Designing a nanobody against a DUF6894 protein

The binder covered a surface of the DUF6894 domain-containing protein from Rhizobium radiobacter made up of a glutamate-rich helix, neighboring strands and the loops around them. All structures and binding outcomes here were predicted by computer, and none was measured in the lab.

Target: MPRYFFHVRDAEGLSVDTEGAMLSDDERACIEAVQAAREMLAEKILKNEVVDGAEFEVVRGDGVLVAKIPLKSVVRFE

Starting nanobody: QVQLVETGGGLVQAGGSLRLSCAASGSTSSIYSMGWFRQAPGKEREFVATIDLSDDSTYYADSVKGRFTISRDNGKNMVYLQMHSLKPEDTAIYYCAAKRRFRRSPIVIYAYWGQGTQVTVSS

Numbering runs sequentially along each chain, with no antibody scheme. Every mutation was in the binder, and each step was compared with the current lead, initially the starting nanobody.

In step 1, the R103V, S105A, Y110F variant was predicted to perform worse than the current lead. R103 had hydrogen-bonded to target E39 through its backbone, S105 had hydrogen-bonded to target E32, and Y110 had only grazed the surface. Losing the serine hydroxyl may have mattered, but the variant could not be placed reliably.

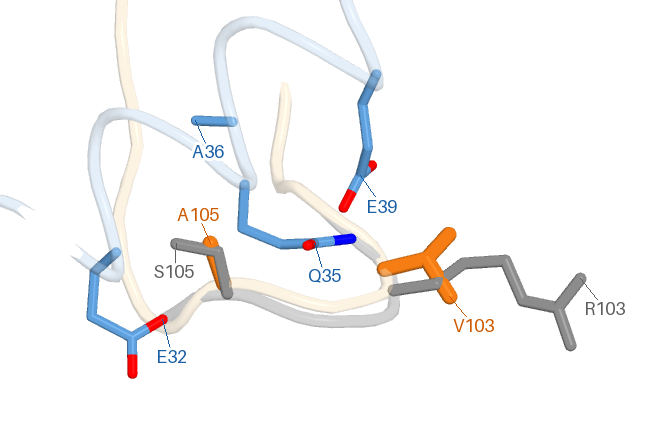
S105A and R103V near target E32, Q35, A36 and E39, with old side chains gray, new ones orange and target residues blue. In every panel, a dashed line is a polar contact in that particular model; the discussion ignores those that don't recur across predictions.

In step 2, the model suggested that K99R did not affect recognition. K99, in CDR3, had formed a salt bridge with target E19. Arginine kept the charge, but an uncertain pose left the bridge's survival unknown.

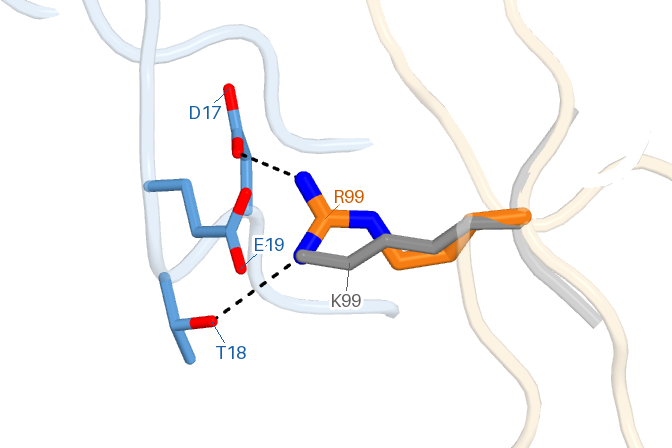
K99R beside target D17, T18 and E19.

Step 3, F102Y with Y112N, was a neutral change by prediction. F102 had rested on A36, E39 and M40 of the target helix. Tyrosine left A36 and hydrogen-bonded to target E43, while position 112 stayed peripheral. The R100 salt bridge to target E39 and the S105 bond to the target E32 backbone disappeared, perhaps offsetting the gain.

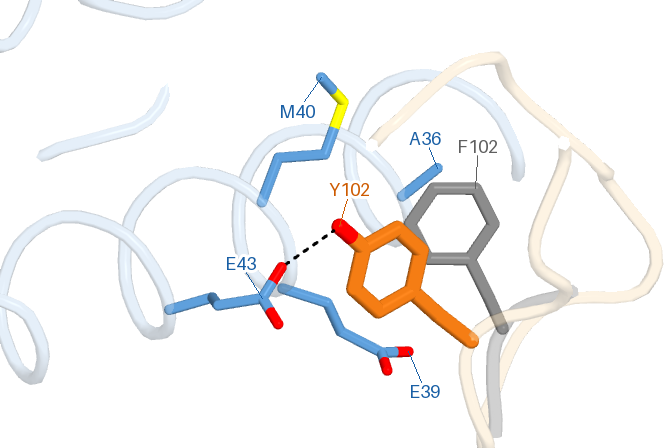
F102Y with target A36, E39, M40 and E43.

Calculations for step 4 indicated that R104S, S105R and I107L disfavored complex formation. R104 had been marginal, but S105 had lain against the target helix and I107 against target F6, A36 and F56. Reshaping this stretch of CDR3 may have spoiled its fit, though no dependable pose emerged.

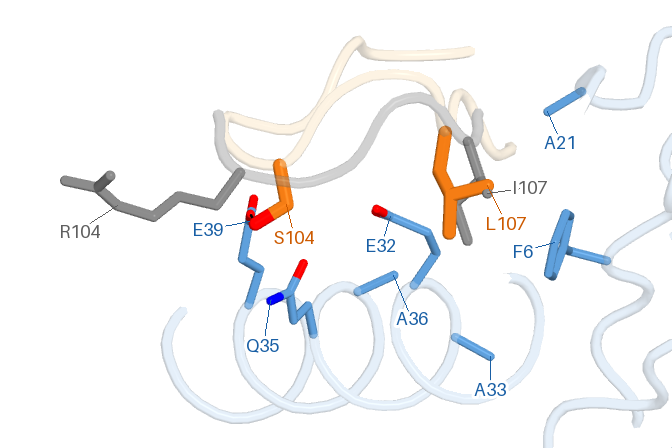
I107L and R104S near target F6, E32, Q35 and A36.

In step 5, the Y32T, F102H, I107W variant fared worse in the model than the current lead. Y32, in CDR1, had hydrogen-bonded to target E19, and the other two positions had supplied nonpolar packing. Histidine is more polar than phenylalanine and tryptophan much bulkier than isoleucine, but the binding mode was too uncertain to assign a cause.

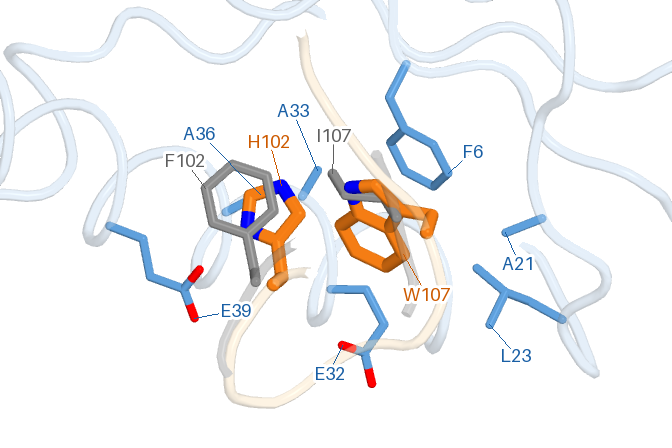
I107W and F102H near target F6, A36 and E39.

In step 6, the model suggested that F102L enhanced recognition, and it was carried forward. Leucine kept the packing on target A36 and E39, though not M40. The S105 bond to the target E32 backbone and the I109 contact with target V8 also went. These losses do not explain a gain; a smaller aliphatic side chain may simply have suited the helix.

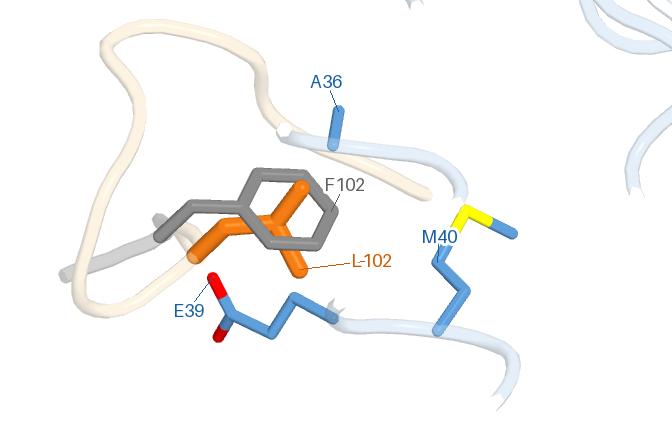
F102L against target A36, E39 and M40.

Step 7, S33N with Y110Q, was a predicted setback. S33 had just reached target E19, and Y110 now lay on target S15. Glutamine removed an aromatic face from that strand, a possible cause that the unsettled pose could not confirm.

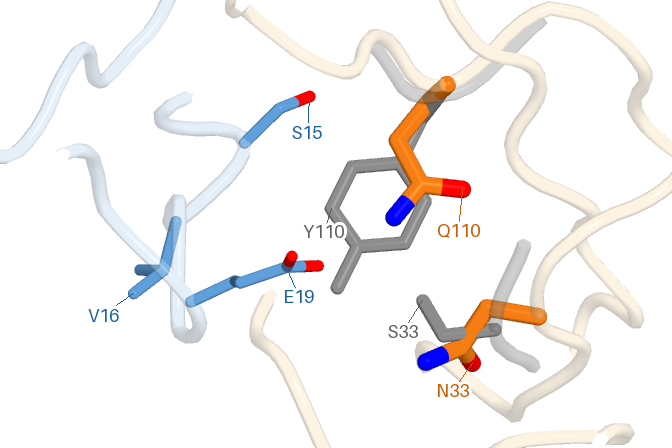
Y110Q and S33N near target S15, V16 and E19.

Calculations for step 8 indicated that S105T favored complex formation, and it joined the lead. By then the serine only skimmed target E32, A36 and E39, whereas threonine packed against A36. Its added methyl group probably filled space beside that small residue.

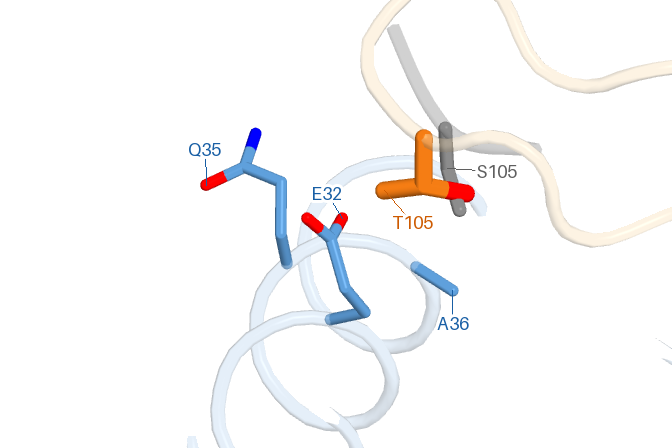
S105T beside target E32, Q35 and A36.

In step 9, the Y32W, L102Y variant was predicted to perform far worse than the current lead. Tryptophan lost Y32's contact with target E19. Tyrosine at 102 again gave up target A36 for a hydrogen bond to E43. Contacts with target E12, T18 and A21 vanished as others appeared, suggesting that the larger rings had shifted the binder.

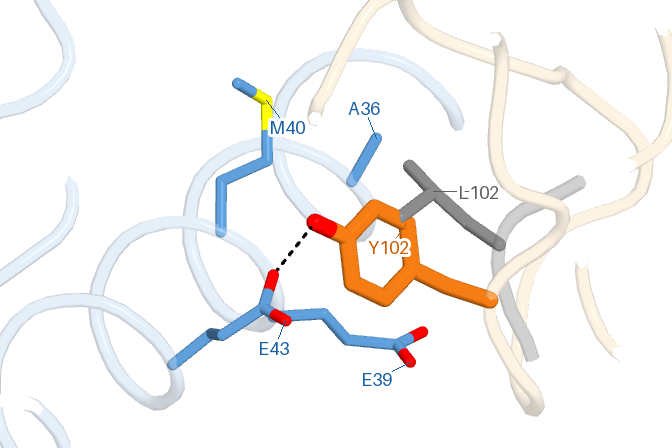
L102Y with target A36, E39, M40 and E43.

In step 10, the model suggested that S33G, R100N and I107T greatly hindered recognition. S33 had hydrogen-bonded to target E19, R100 had paired with target E43, and I107 had covered target F6, E32 and A36. A hydroxyl, a charge and nonpolar bulk went together, and no trustworthy complex remained to separate their effects.

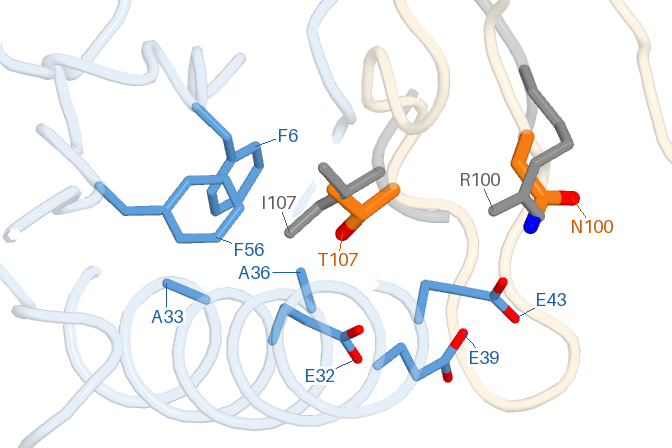
I107T and R100N near target F6, A36, E43 and F56.

Step 11, Y32H with V108L, was a predicted improvement, and both were kept. Histidine made only slight contact with target E19, where tyrosine had packed. Leucine, longer than the valine that had made no lasting contact, now reached E19, while I109 lost target F56. Neither mutation could be credited alone.

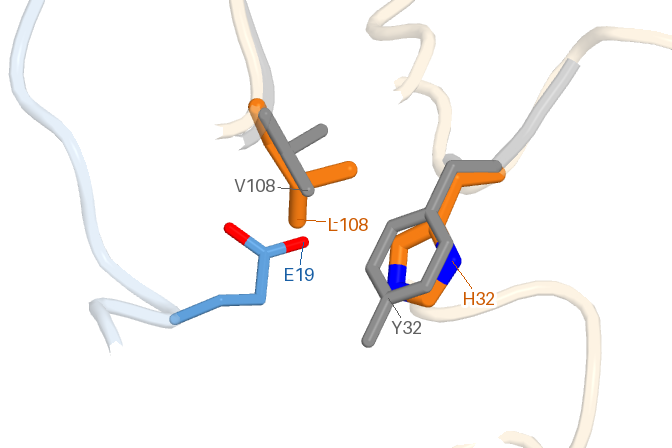
Y32H and V108L around target E19.

Calculations for step 12 indicated that S33A, R103P and Y110W strongly disfavored complex formation. Alanine could not keep S33's hydrogen bond to target E19, proline lacks the backbone NH available to R103 for bonding to target E39, and Y110 had only brushed target S15 and V16. The new contacts could not be determined.

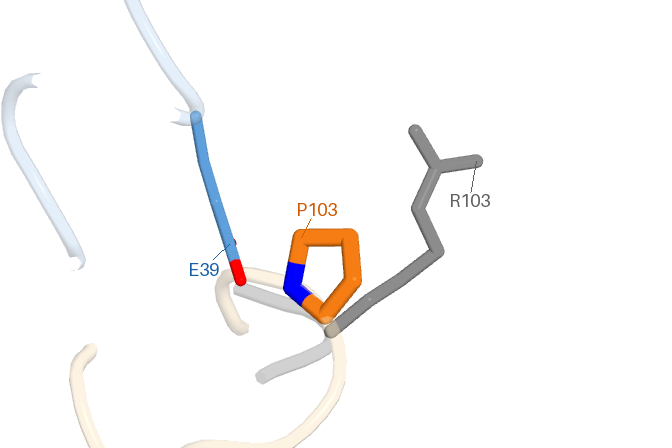
R103P near target E39, with the variant laid onto the earlier design's pose.

In step 13, the D52R, R103P, Y110W variant was computed to be on par with the current lead, which stayed. D52, in CDR2, had sat near the like charge of target E19, and arginine made a salt bridge there instead. Proline packed on target E39 without the backbone bond. Tryptophan lay on target S15 and hydrogen-bonded to the V16 backbone. The drop in step 12 therefore probably involved S33A, or was compensated here by D52R.

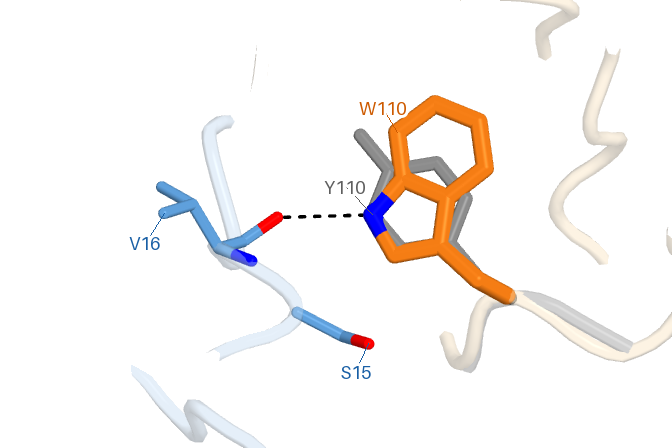
Y110W beside target S15 and V16.

In step 14, the model suggested that D52R, S57T and Y110W enhanced recognition, and all were carried forward. R52 again paired with target E19, and W110 again engaged target S15 and V16. Position 57 had no consistent contact before or after. S33 and K99 let go of E19, and K99 bonded to target T18. Retaining R103's backbone bond may explain the advantage over step 13, although S57T also differed.

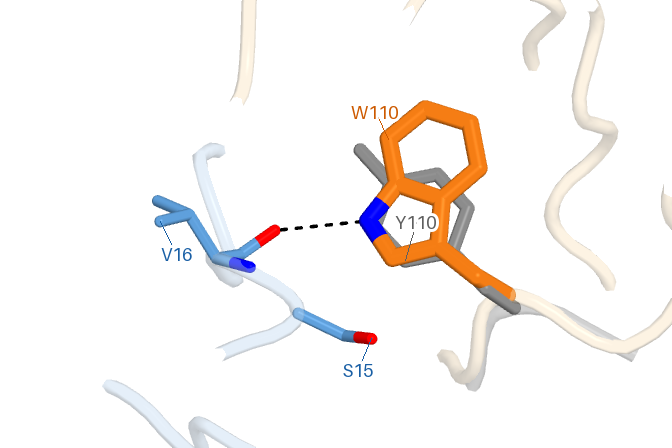
Y110W against target S15 and V16.

Step 15, I107G, was a large predicted setback. Isoleucine had nestled among target F6, E32, A36 and F56, and glycine held none of them. L102 also lost target M40, and T105 lost target A36. This lone mutation suggested that I107 anchored the surrounding loop as well as covering a hydrophobic patch.

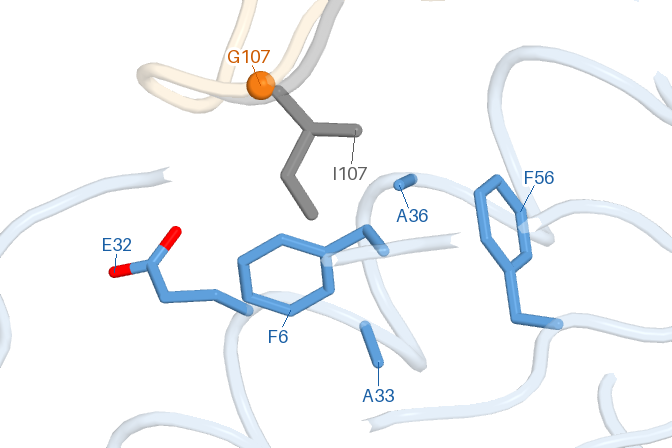
I107G with target F6, E32, A36 and F56.

Calculations for step 16 indicated that R103S with L108V was neutral toward complex formation. Serine kept the backbone bond to target E39 and added a side-chain one, while valine withdrew from target E19. Either the effects cancelled or neither original side chain was essential.

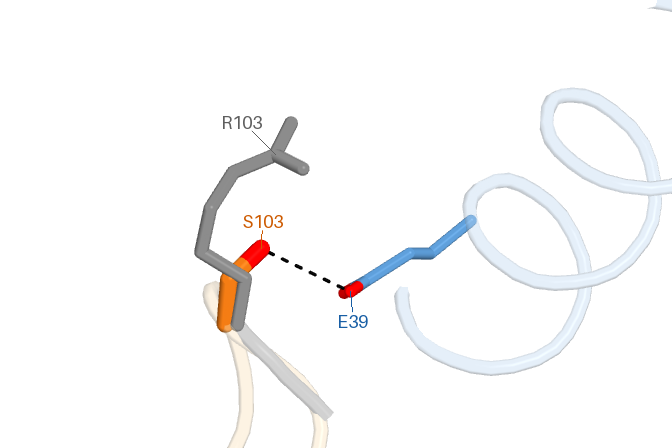
R103S beside target E39.

In step 17, the Y59F variant was predicted to match the current lead and was not adopted. Both rings packed on target T18, so the hydroxyl of this CDR2 residue appeared dispensable.

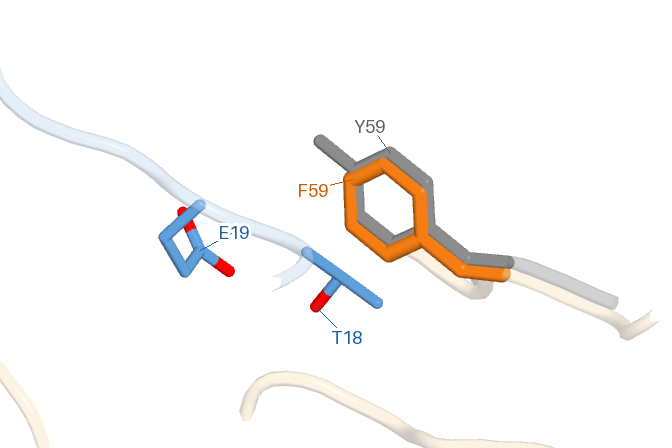
Y59F near target T18 and E19.

In step 18, the model suggested that R52Y with Y59E hindered recognition. Y52 hydrogen-bonded to target T18 and touched E19 but could not keep the salt bridge. E59 largely lost the ring's contact with T18 and brought negative charge to an acidic area. New K99 salt bridges with target D17 and E19 apparently did not compensate.

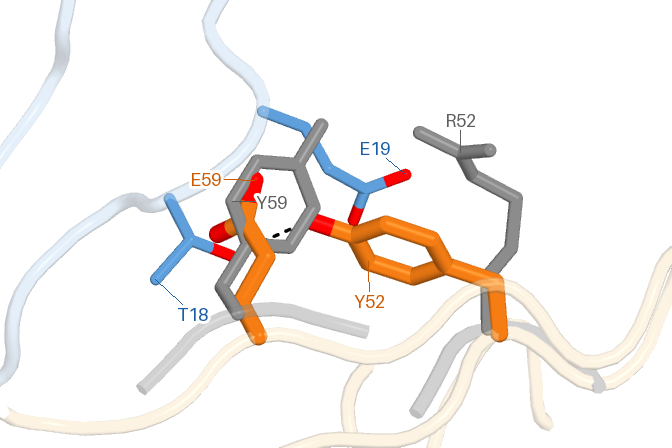
R52Y and Y59E near target T18 and E19.

The best design came from step 14 and carried Y32H, D52R, S57T, F102L, S105T, V108L and Y110W. It was predicted to bind far better than the start, with a confidently modelled interface.

Final nanobody: QVQLVETGGGLVQAGGSLRLSCAASGSTSSIHSMGWFRQAPGKEREFVATIRLSDDTTYYADSVKGRFTISRDNGKNMVYLQMHSLKPEDTAIYYCAAKRRLRRTPILIWAYWGQGTQVTVSS

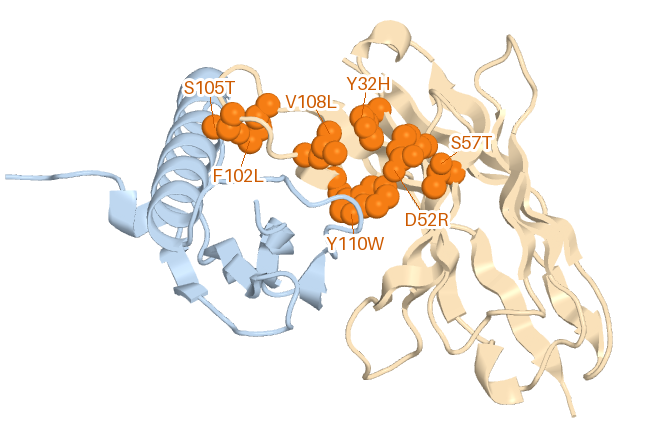
The final complex, with the target pale blue, the binder pale orange and side chains that differ from the start as orange spheres.

For this target, the predictions favor a CDR3 that fits closely against the helix and the hydrophobic patch beside it. The clearest evidence supports isoleucine at 107 over target F6 and F56, leucine at 102 on target A36, E39 and M40, and threonine at 105 against target A36. Position 103 appears to contribute mainly a backbone bond to target E39.

With less certainty, since these positions changed only alongside others, the predictions favor arginine at 52 and 100, opposite target E19 and E43, and tryptophan at 110 on target S15 and V16. Tyrosine or phenylalanine serves at 59, over target T18. Framework residues F37, E44, R45 and F47 complete the modelled interface but were never varied.

The predictions argue most firmly against stripping the side chain from 107, and every other replacement there also belonged to a weaker variant. They also caution against aromatic rings at 102, acidic residues near target E19, and judging a mutation by its new hydrogen bonds alone.